# A minibinder against a lipoprotein

Lipoprotein target: MNNIYKISCIFLFSISCMSAFATEENIYRGLGKGAAQFPDFKTLQQKGLIPNKPTVSRADYNDVYQFKKPYQFLGQNFVLLFDEYMSEYAGCCVNEGWGAIFAKASDLKQIQQFAQRNQCKIEKMDLDSKYYYGYEVKKLAKNKEYYELSCRENDVE

Starting minibinder, 94 residues: MLKLKLKLKDGSEYEFRELPAPKSKDKNGAKPLERFELIAKGYSVVVDVFEQDGKVKFQVNIAALDPDKPAPKPEIVDTPEEALEVIKKFLDKQ

Modelled complex:
Amino acid sequence: MNNIYKISCIFLFSISCMSAFATEENIYRGLGKGAAQFPDFKTLQQKGLIPNKPTVSRADYNDVYQFKKPYQFLGQNFVLLFDEYMSEYAGCCVNEGWGAIFAKASDLKQIQQFAQRNQCKIEKMDLDSKYYYGYEVKKLAKNKEYYELSCRENDVE
Amino acid sequence: MLKLKLKLKDGSEYEFRELPAPKSKDKNGAKPLERFELIAKGYSVVVDVFEQDGKVKFQVNIAALDPDKPAPKPEIVDTPEEALEVIKKFLDKQ
Repeated sequence: MNNIYKISCIFLFSISCMSAFATEENIYRGLGKGAAQFPDFKTLQQKGLIPNKPTVSRADYNDVYQFKKPYQFLGQNFVLLFDEYMSEYAGCCVNEGWGAIFAKASDLKQIQQFAQRNQCKIEKMDLDSKYYYGYEVKKLAKNKEYYELSCRENDVE
Repeated sequence: MLKLKLKLKDGSEYEFRELPAPKSKDKNGAKPLERFELIAKGYSVVVDVFEQDGKVKFQVNIAALDPDKPAPKPEIVDTPEEALEVIKKFLDKQ
């Protein structure tokens, strides 16, 4: 965990430590829309890590962003980000928040701890489906295990 | 239950498949019941069956798999036949 503030530095927040260490985790804890903080999609777009327009738009109320190349976070290779939100009246069935697909690259301990701290859920991705939120599953490499990290408002009771 | 079959004007046929029920909470008094998906003509069509105010309703969401194509706004109807009509009217133009 990266704490933006240190309690012993009441006025200063230990500013130099926090701003110099805006860590990868802090980037993914951007402004939240549910049980967990969203990634900072705007920063990821500005850095050219994901496209400015969704790769797939509004499938099951998700905007899907494909990383331009697999992005390392907490020991795993992230390939897709999802932003689930209600842009207009939908009546029902929107689980607001964010999700991501990663390819397993190491043991899952770090990302499982992240999920616990942030009220997220990790599930193995079903690779037999043709589409996942409108993204064509066959575009993923077939010799890898994929998981979804979901940080949406109804994922954890 | 509603494994709906959709036939378009051009003779093509599509079947819905059932997806896991939505994970949303009882938002606005709505309770999700079932979810069906159909992929056709470059679109992802999801029908959410939910209960609200003692009535079963059908929410149709049509999303373009090509981000450069327009997609209609979500629509809520009262019967599966109406949901099919919304979907057929849109897809027949594609």

The site centred on the target's C92–C93 loop and its R58–Y61 segment. Binder residues P22, S24, A30, P32 and F50 gathered around the cysteines, while R35, Q59, N61 and A63 met the segment, R35 through a salt bridge to target D60. Binder I39 and L65 rested on target Y131.

Nothing was measured: all structures and effects on binding were computed. Each round mutated the best design so far, called the incumbent.

## The binder loop beside target C93 and N154

Round 1 tried K27→T. With this mutation in place, the binder was predicted to underperform the starting design. Loop residue K27 had formed a salt bridge with target E153, which a short, neutral threonine could not replace. That loss was a plausible cause, although the variant could not be placed reliably on the target.

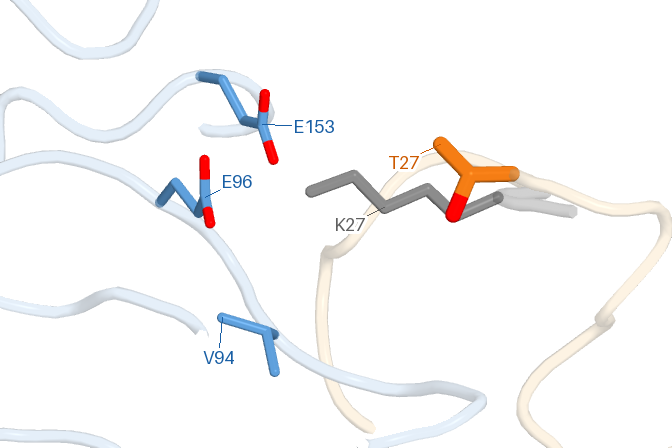
K27→T overlaid on the earlier pose near target V94, E96 and E153, with the old side chain gray, the new one orange and target residues blue. Throughout, dashed lines are the polar contacts of just the one model drawn; the description keeps to bonds found in a majority of the models.

Round 2 combined K25→R + K27→H + F50→P, and predicted affinity declined. Binder K25 had leaned on target N154, K27 had paired with target E153, and F50 had covered target C92. No dependable complex emerged. Proline may have disturbed the strand at position 50, but the mutations could not be judged separately.

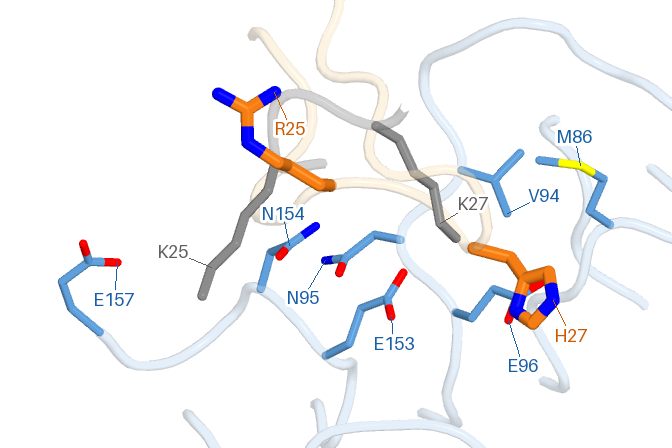
K27→H and K25→R overlaid on the earlier pose, near target E96, E153 and N154.

In round 3, S24→A + P74→V + I76→V was predicted to strengthen binding and became the incumbent. Binder A24 gave up serine's hydrogen bond to the target C93 backbone but lay against both C93 and V94. In another binder loop, V74 settled against target S87 and Y89, where proline had only grazed Y61 and Y89. Strand residue 76 lost its marginal contact with target A90 and G91.

Elsewhere, binder D48 gained a hydrogen bond to target Y61, and binder K23 lost its backbone hydrogen bond to target N154. Better nonpolar packing may have outweighed the lost bonds.

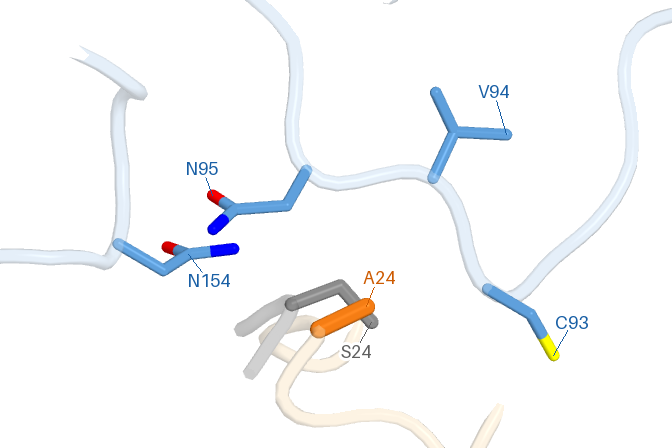
S24→A beside target C93, V94, N95 and N154.

In round 4, adding A24→M left the modelled grip about the same, so alanine stayed. Methionine kept the contacts with target C93 and V94 and reached N95 and N154. Meanwhile, binder K25 lost contact with target N154, and binder K23 was no longer near the like charge of target K121. The gains and losses may have cancelled.

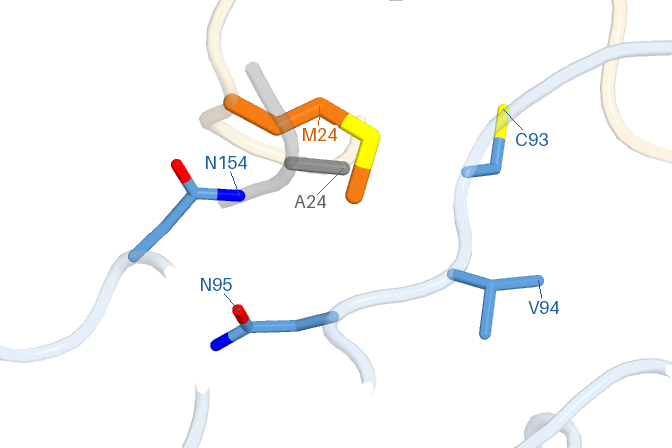
A24→M beside target C93, V94, N95 and N154.

## The face toward target Y61 and Y89

Round 5 assessed A24→Q + K25→L + V74→H, whose predicted binding was far weaker than the incumbent's. The original residues had touched target C93 and V94, N154, and S87 and Y89, respectively. The new contacts were too uncertain to describe. A larger, polar histidine may have fitted poorly in valine's place, though either of the other mutations could have contributed.

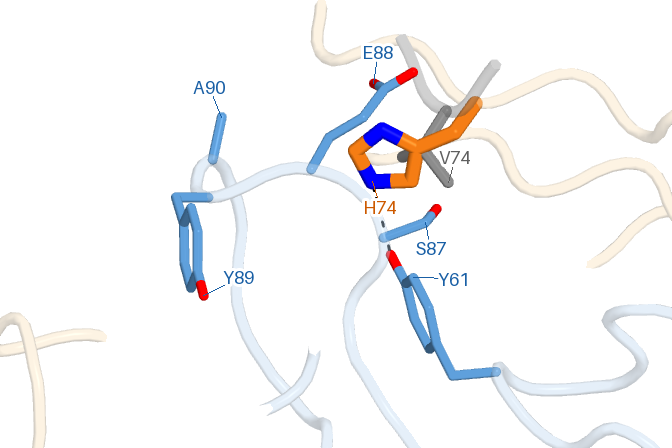
V74→H near target Y61 and S87–A90.

With Q59→S + A64→W + V74→F in place, the round 6 binder was predicted to fall far short of the incumbent, and its placement was unresolved. Strand residue Q59 had hydrogen-bonded to target Y61 and the C92 backbone, a span probably too long for serine. Binder A64 had only brushed target V56 and S57, while V74 had sat against target S87 and Y89. Aromatic rings at either position might have caused crowding.

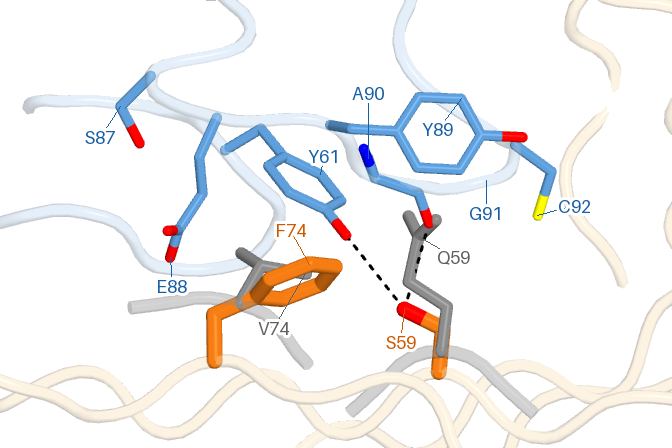
V74→F and Q59→S near target Y61, S87, Y89 and C92.

Round 7 made the single reversion V74→P, and computed affinity fell. The variant gave no trustworthy pose, but it isolated one mutation from round 3 and indicated that valine had contributed to that gain. Its packing against target S87 and Y89 may have been the reason, or its freedom from proline's backbone constraint. V74 was retained.

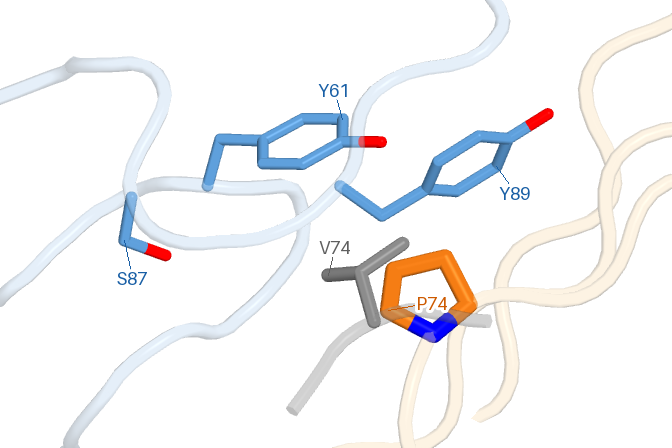
V74→P near target Y61, S87 and Y89.

## The outer surface and the sheet over target D60

In round 8, R17→E was predicted to strengthen binding and was carried forward. Neither side chain at this binder loop position made a lasting contact with the target, so contacts did not explain the gain. The charge reversal might have acted through longer-range electrostatics or the binder's own fold.

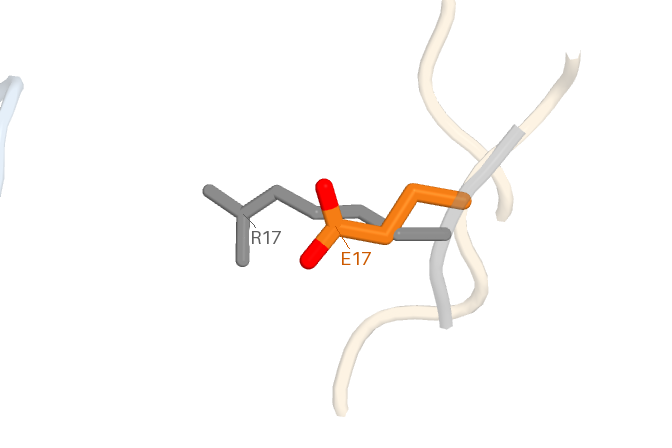
R17→E, with no target residue close enough to draw.

In round 9, introducing R35→K greatly improved the modelled grip and gave a new incumbent. Both side chains formed a salt bridge from this binder strand to target D60, so the differences lay nearby. Binder V46 came to rest on target D60, and binder F50 added contact with target C93. Less favorably, binder D48 approached the like charge of target D60, and binder A24 lost contact with target C93. The slimmer lysine may have let the sheet sit closer while preserving the charge pair.

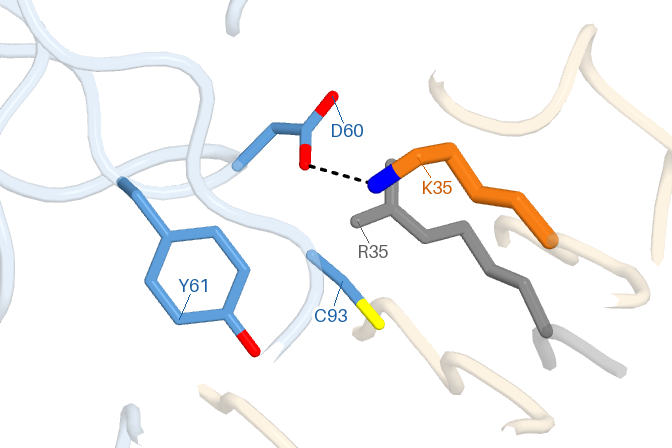
R35→K beside target D60, Y61 and C93.

Round 10 assessed E34→Q, whose predicted binding was on par with the incumbent's. Although next to K35 on the same binder strand, position 34 had no persistent target contact as either acid or amide. Its charge appeared to matter little, and E34 stayed.

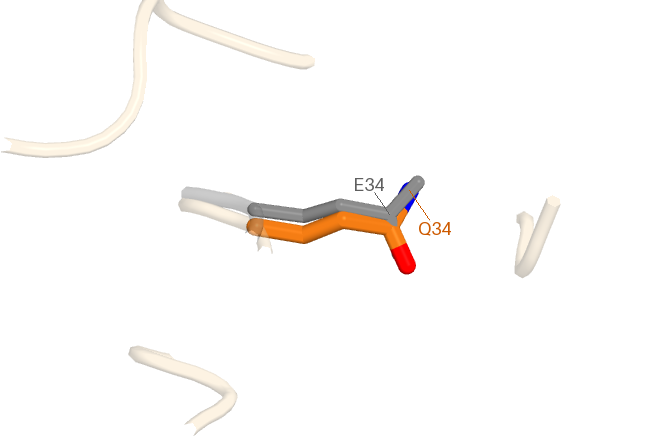
E34→Q, with no target residue within drawing range.

With S44→W in place, the round 11 binder was predicted to underperform the incumbent. Serine on this strand had scarcely reached target A59, whereas tryptophan lay against target Y131 and G134. The added contact did not account for the decline, though fitting in so large a ring may have carried a cost.

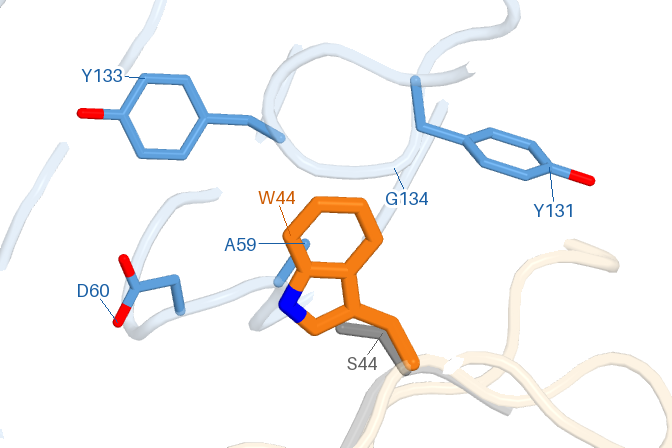
S44→W near target A59, D60, Y131 and G134.

Round 12 combined K35→M + A63→L + E75→G, and predicted affinity dropped sharply. Methionine removed the charge that had paired with target D60. Leucine enlarged a strand residue that had fitted against target R58 and A59. Binder E75 had no regular partner on the target, but glycine could have loosened its strand. With no reliable pose, none could be singled out.

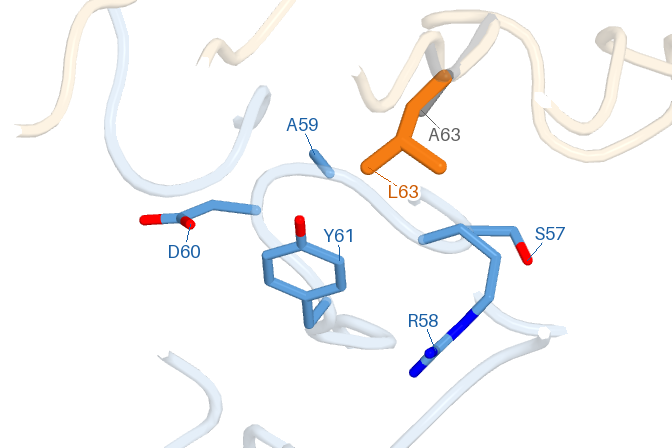
A63→L overlaid on the earlier pose beside target S57–Y61.

In round 13, D26→H + A63→L was predicted to weaken binding greatly. Binder loop residue 26, previously without a settled contact, now touched target C92 and C93 and hydrogen-bonded to the C93 backbone. L63 met target R58 and Y61 instead of R58 and A59, and the binder shifted. Its K23 gained contact with target E157, and its K35 added contacts with target D60 and the C93 backbone.

In exchange, binder K27, N61 and L65 lost their respective links to target E153, the R58 backbone and Y131. Both variants containing L63 fared badly, suggesting limited room there, although neither isolated it.

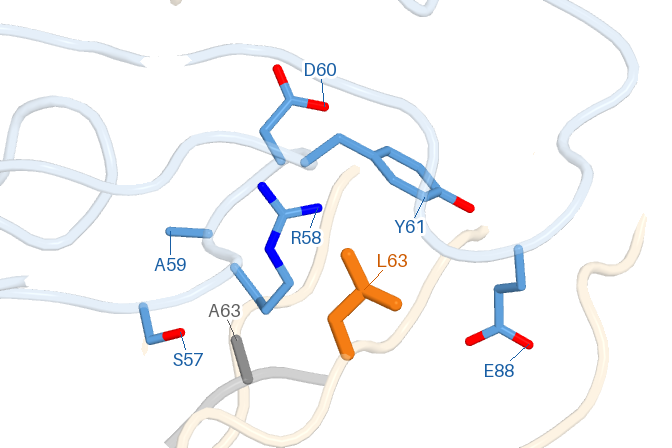
A63→L near target R58, A59, Y61 and E88.

## Around the target cysteines and the R58 strand

In round 14, adding F50→M + V74→Y greatly loosened the modelled grip. Binder F50 had covered target C92 and C93, and V74 had rested on target Y89. The variant's own contacts could not be established. Flexible methionine may have replaced the flat ring poorly, or tyrosine may have been too bulky, as suspected for histidine and phenylalanine at position 74.

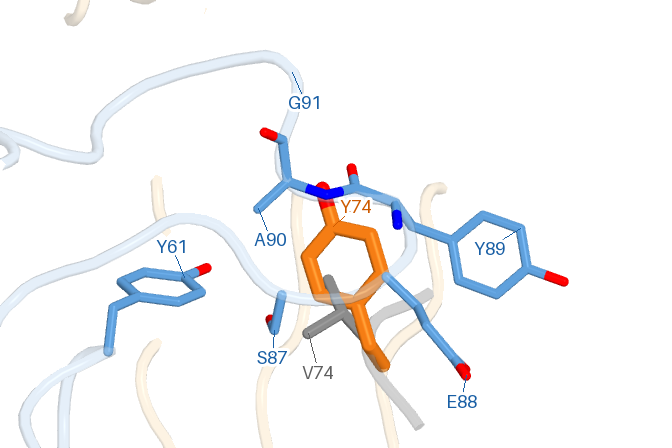
V74→Y overlaid on the earlier pose near target Y61 and S87–G91.

Round 15 assessed P22→S + V86→I, whose predicted binding was stronger than the incumbent's, and both mutations were kept. Loop residue S22 preserved proline's contact with target C93 and added a hydrogen bond to its backbone. Binder A24 regained target C93, and binder K23 recovered its backbone hydrogen bond to target N154, though it again neared target K121. Helix position 86 had no sustained target contact before or after. Serine was thus the likelier contributor, but it was not tested alone.

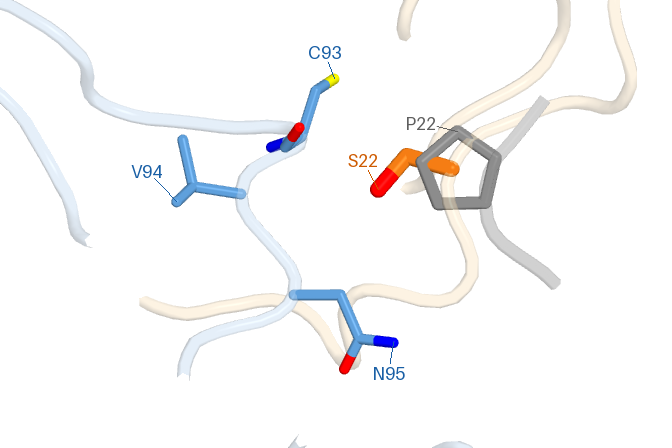
P22→S beside target C93, V94 and N95.

With A64→G in place, the round 16 binder was predicted to perform far worse than the incumbent. Alanine had only skimmed target S57. Glycine made backbone-to-backbone hydrogen bonds with target R58 and D60, but in a different binding pose. Added flexibility in the strand may have favored a poorer arrangement, and A64 stayed.

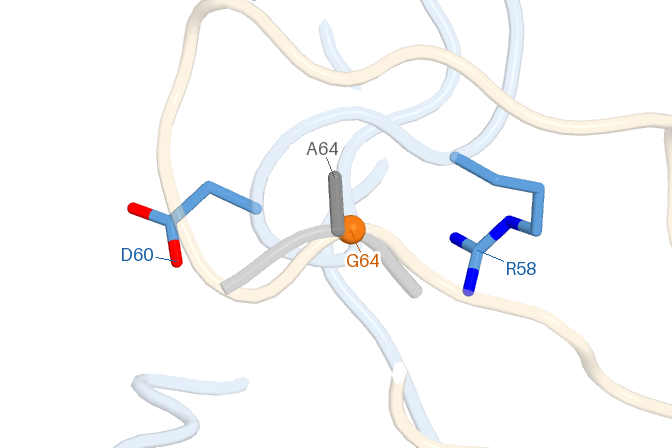
A64→G near target R58 and D60, with the old binder overlaid on the new pose.

## The whole interface

The best design came from round 15 and was predicted to bind far better than the start. It carried R17→E + P22→S + S24→A + R35→K + P74→V + I76→V + V86→I.

Final sequence: MLKLKLKLKDGSEYEFEELPASKAKDKNGAKPLEKFELIAKGYSVVVDVFEQDGKVKFQVNIAALDPDKPAPKVEVVDTPEEALEIIKKFLDKQ

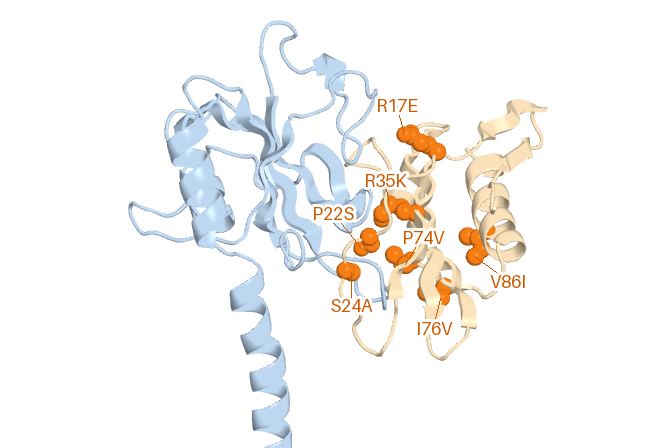
The final complex, with the target pale blue, the binder pale orange and side chains that differ from the start as orange spheres.

The predictions favored a binder that enclosed the target's C92–C93 pair with small residues at 22, 24 and 30, proline at 32 and an aromatic ring at 50, although position 24 also tolerated methionine. Lysine was strongly preferred to arginine at 35, opposite target D60. Valine suited position 74, which in the final model lay against target Y61 and A90. Away from the interface, glutamate was preferred to arginine at 17.

The favored design also kept the amides Q59 and N61 for hydrogen bonds to the target backbone, alanines at 63 and 64, and nonpolar I39 and L65 on target Y131. Binder K27 kept an acidic partner, by then target E96.

The predictions argued against threonine at 27, tryptophan at 44, glycine at 64 and proline at 74. Less directly, since these came only in combinations, they discouraged bulk at 63, 64 or 74, loss of the charge at 35, and replacement of F50 or Q59.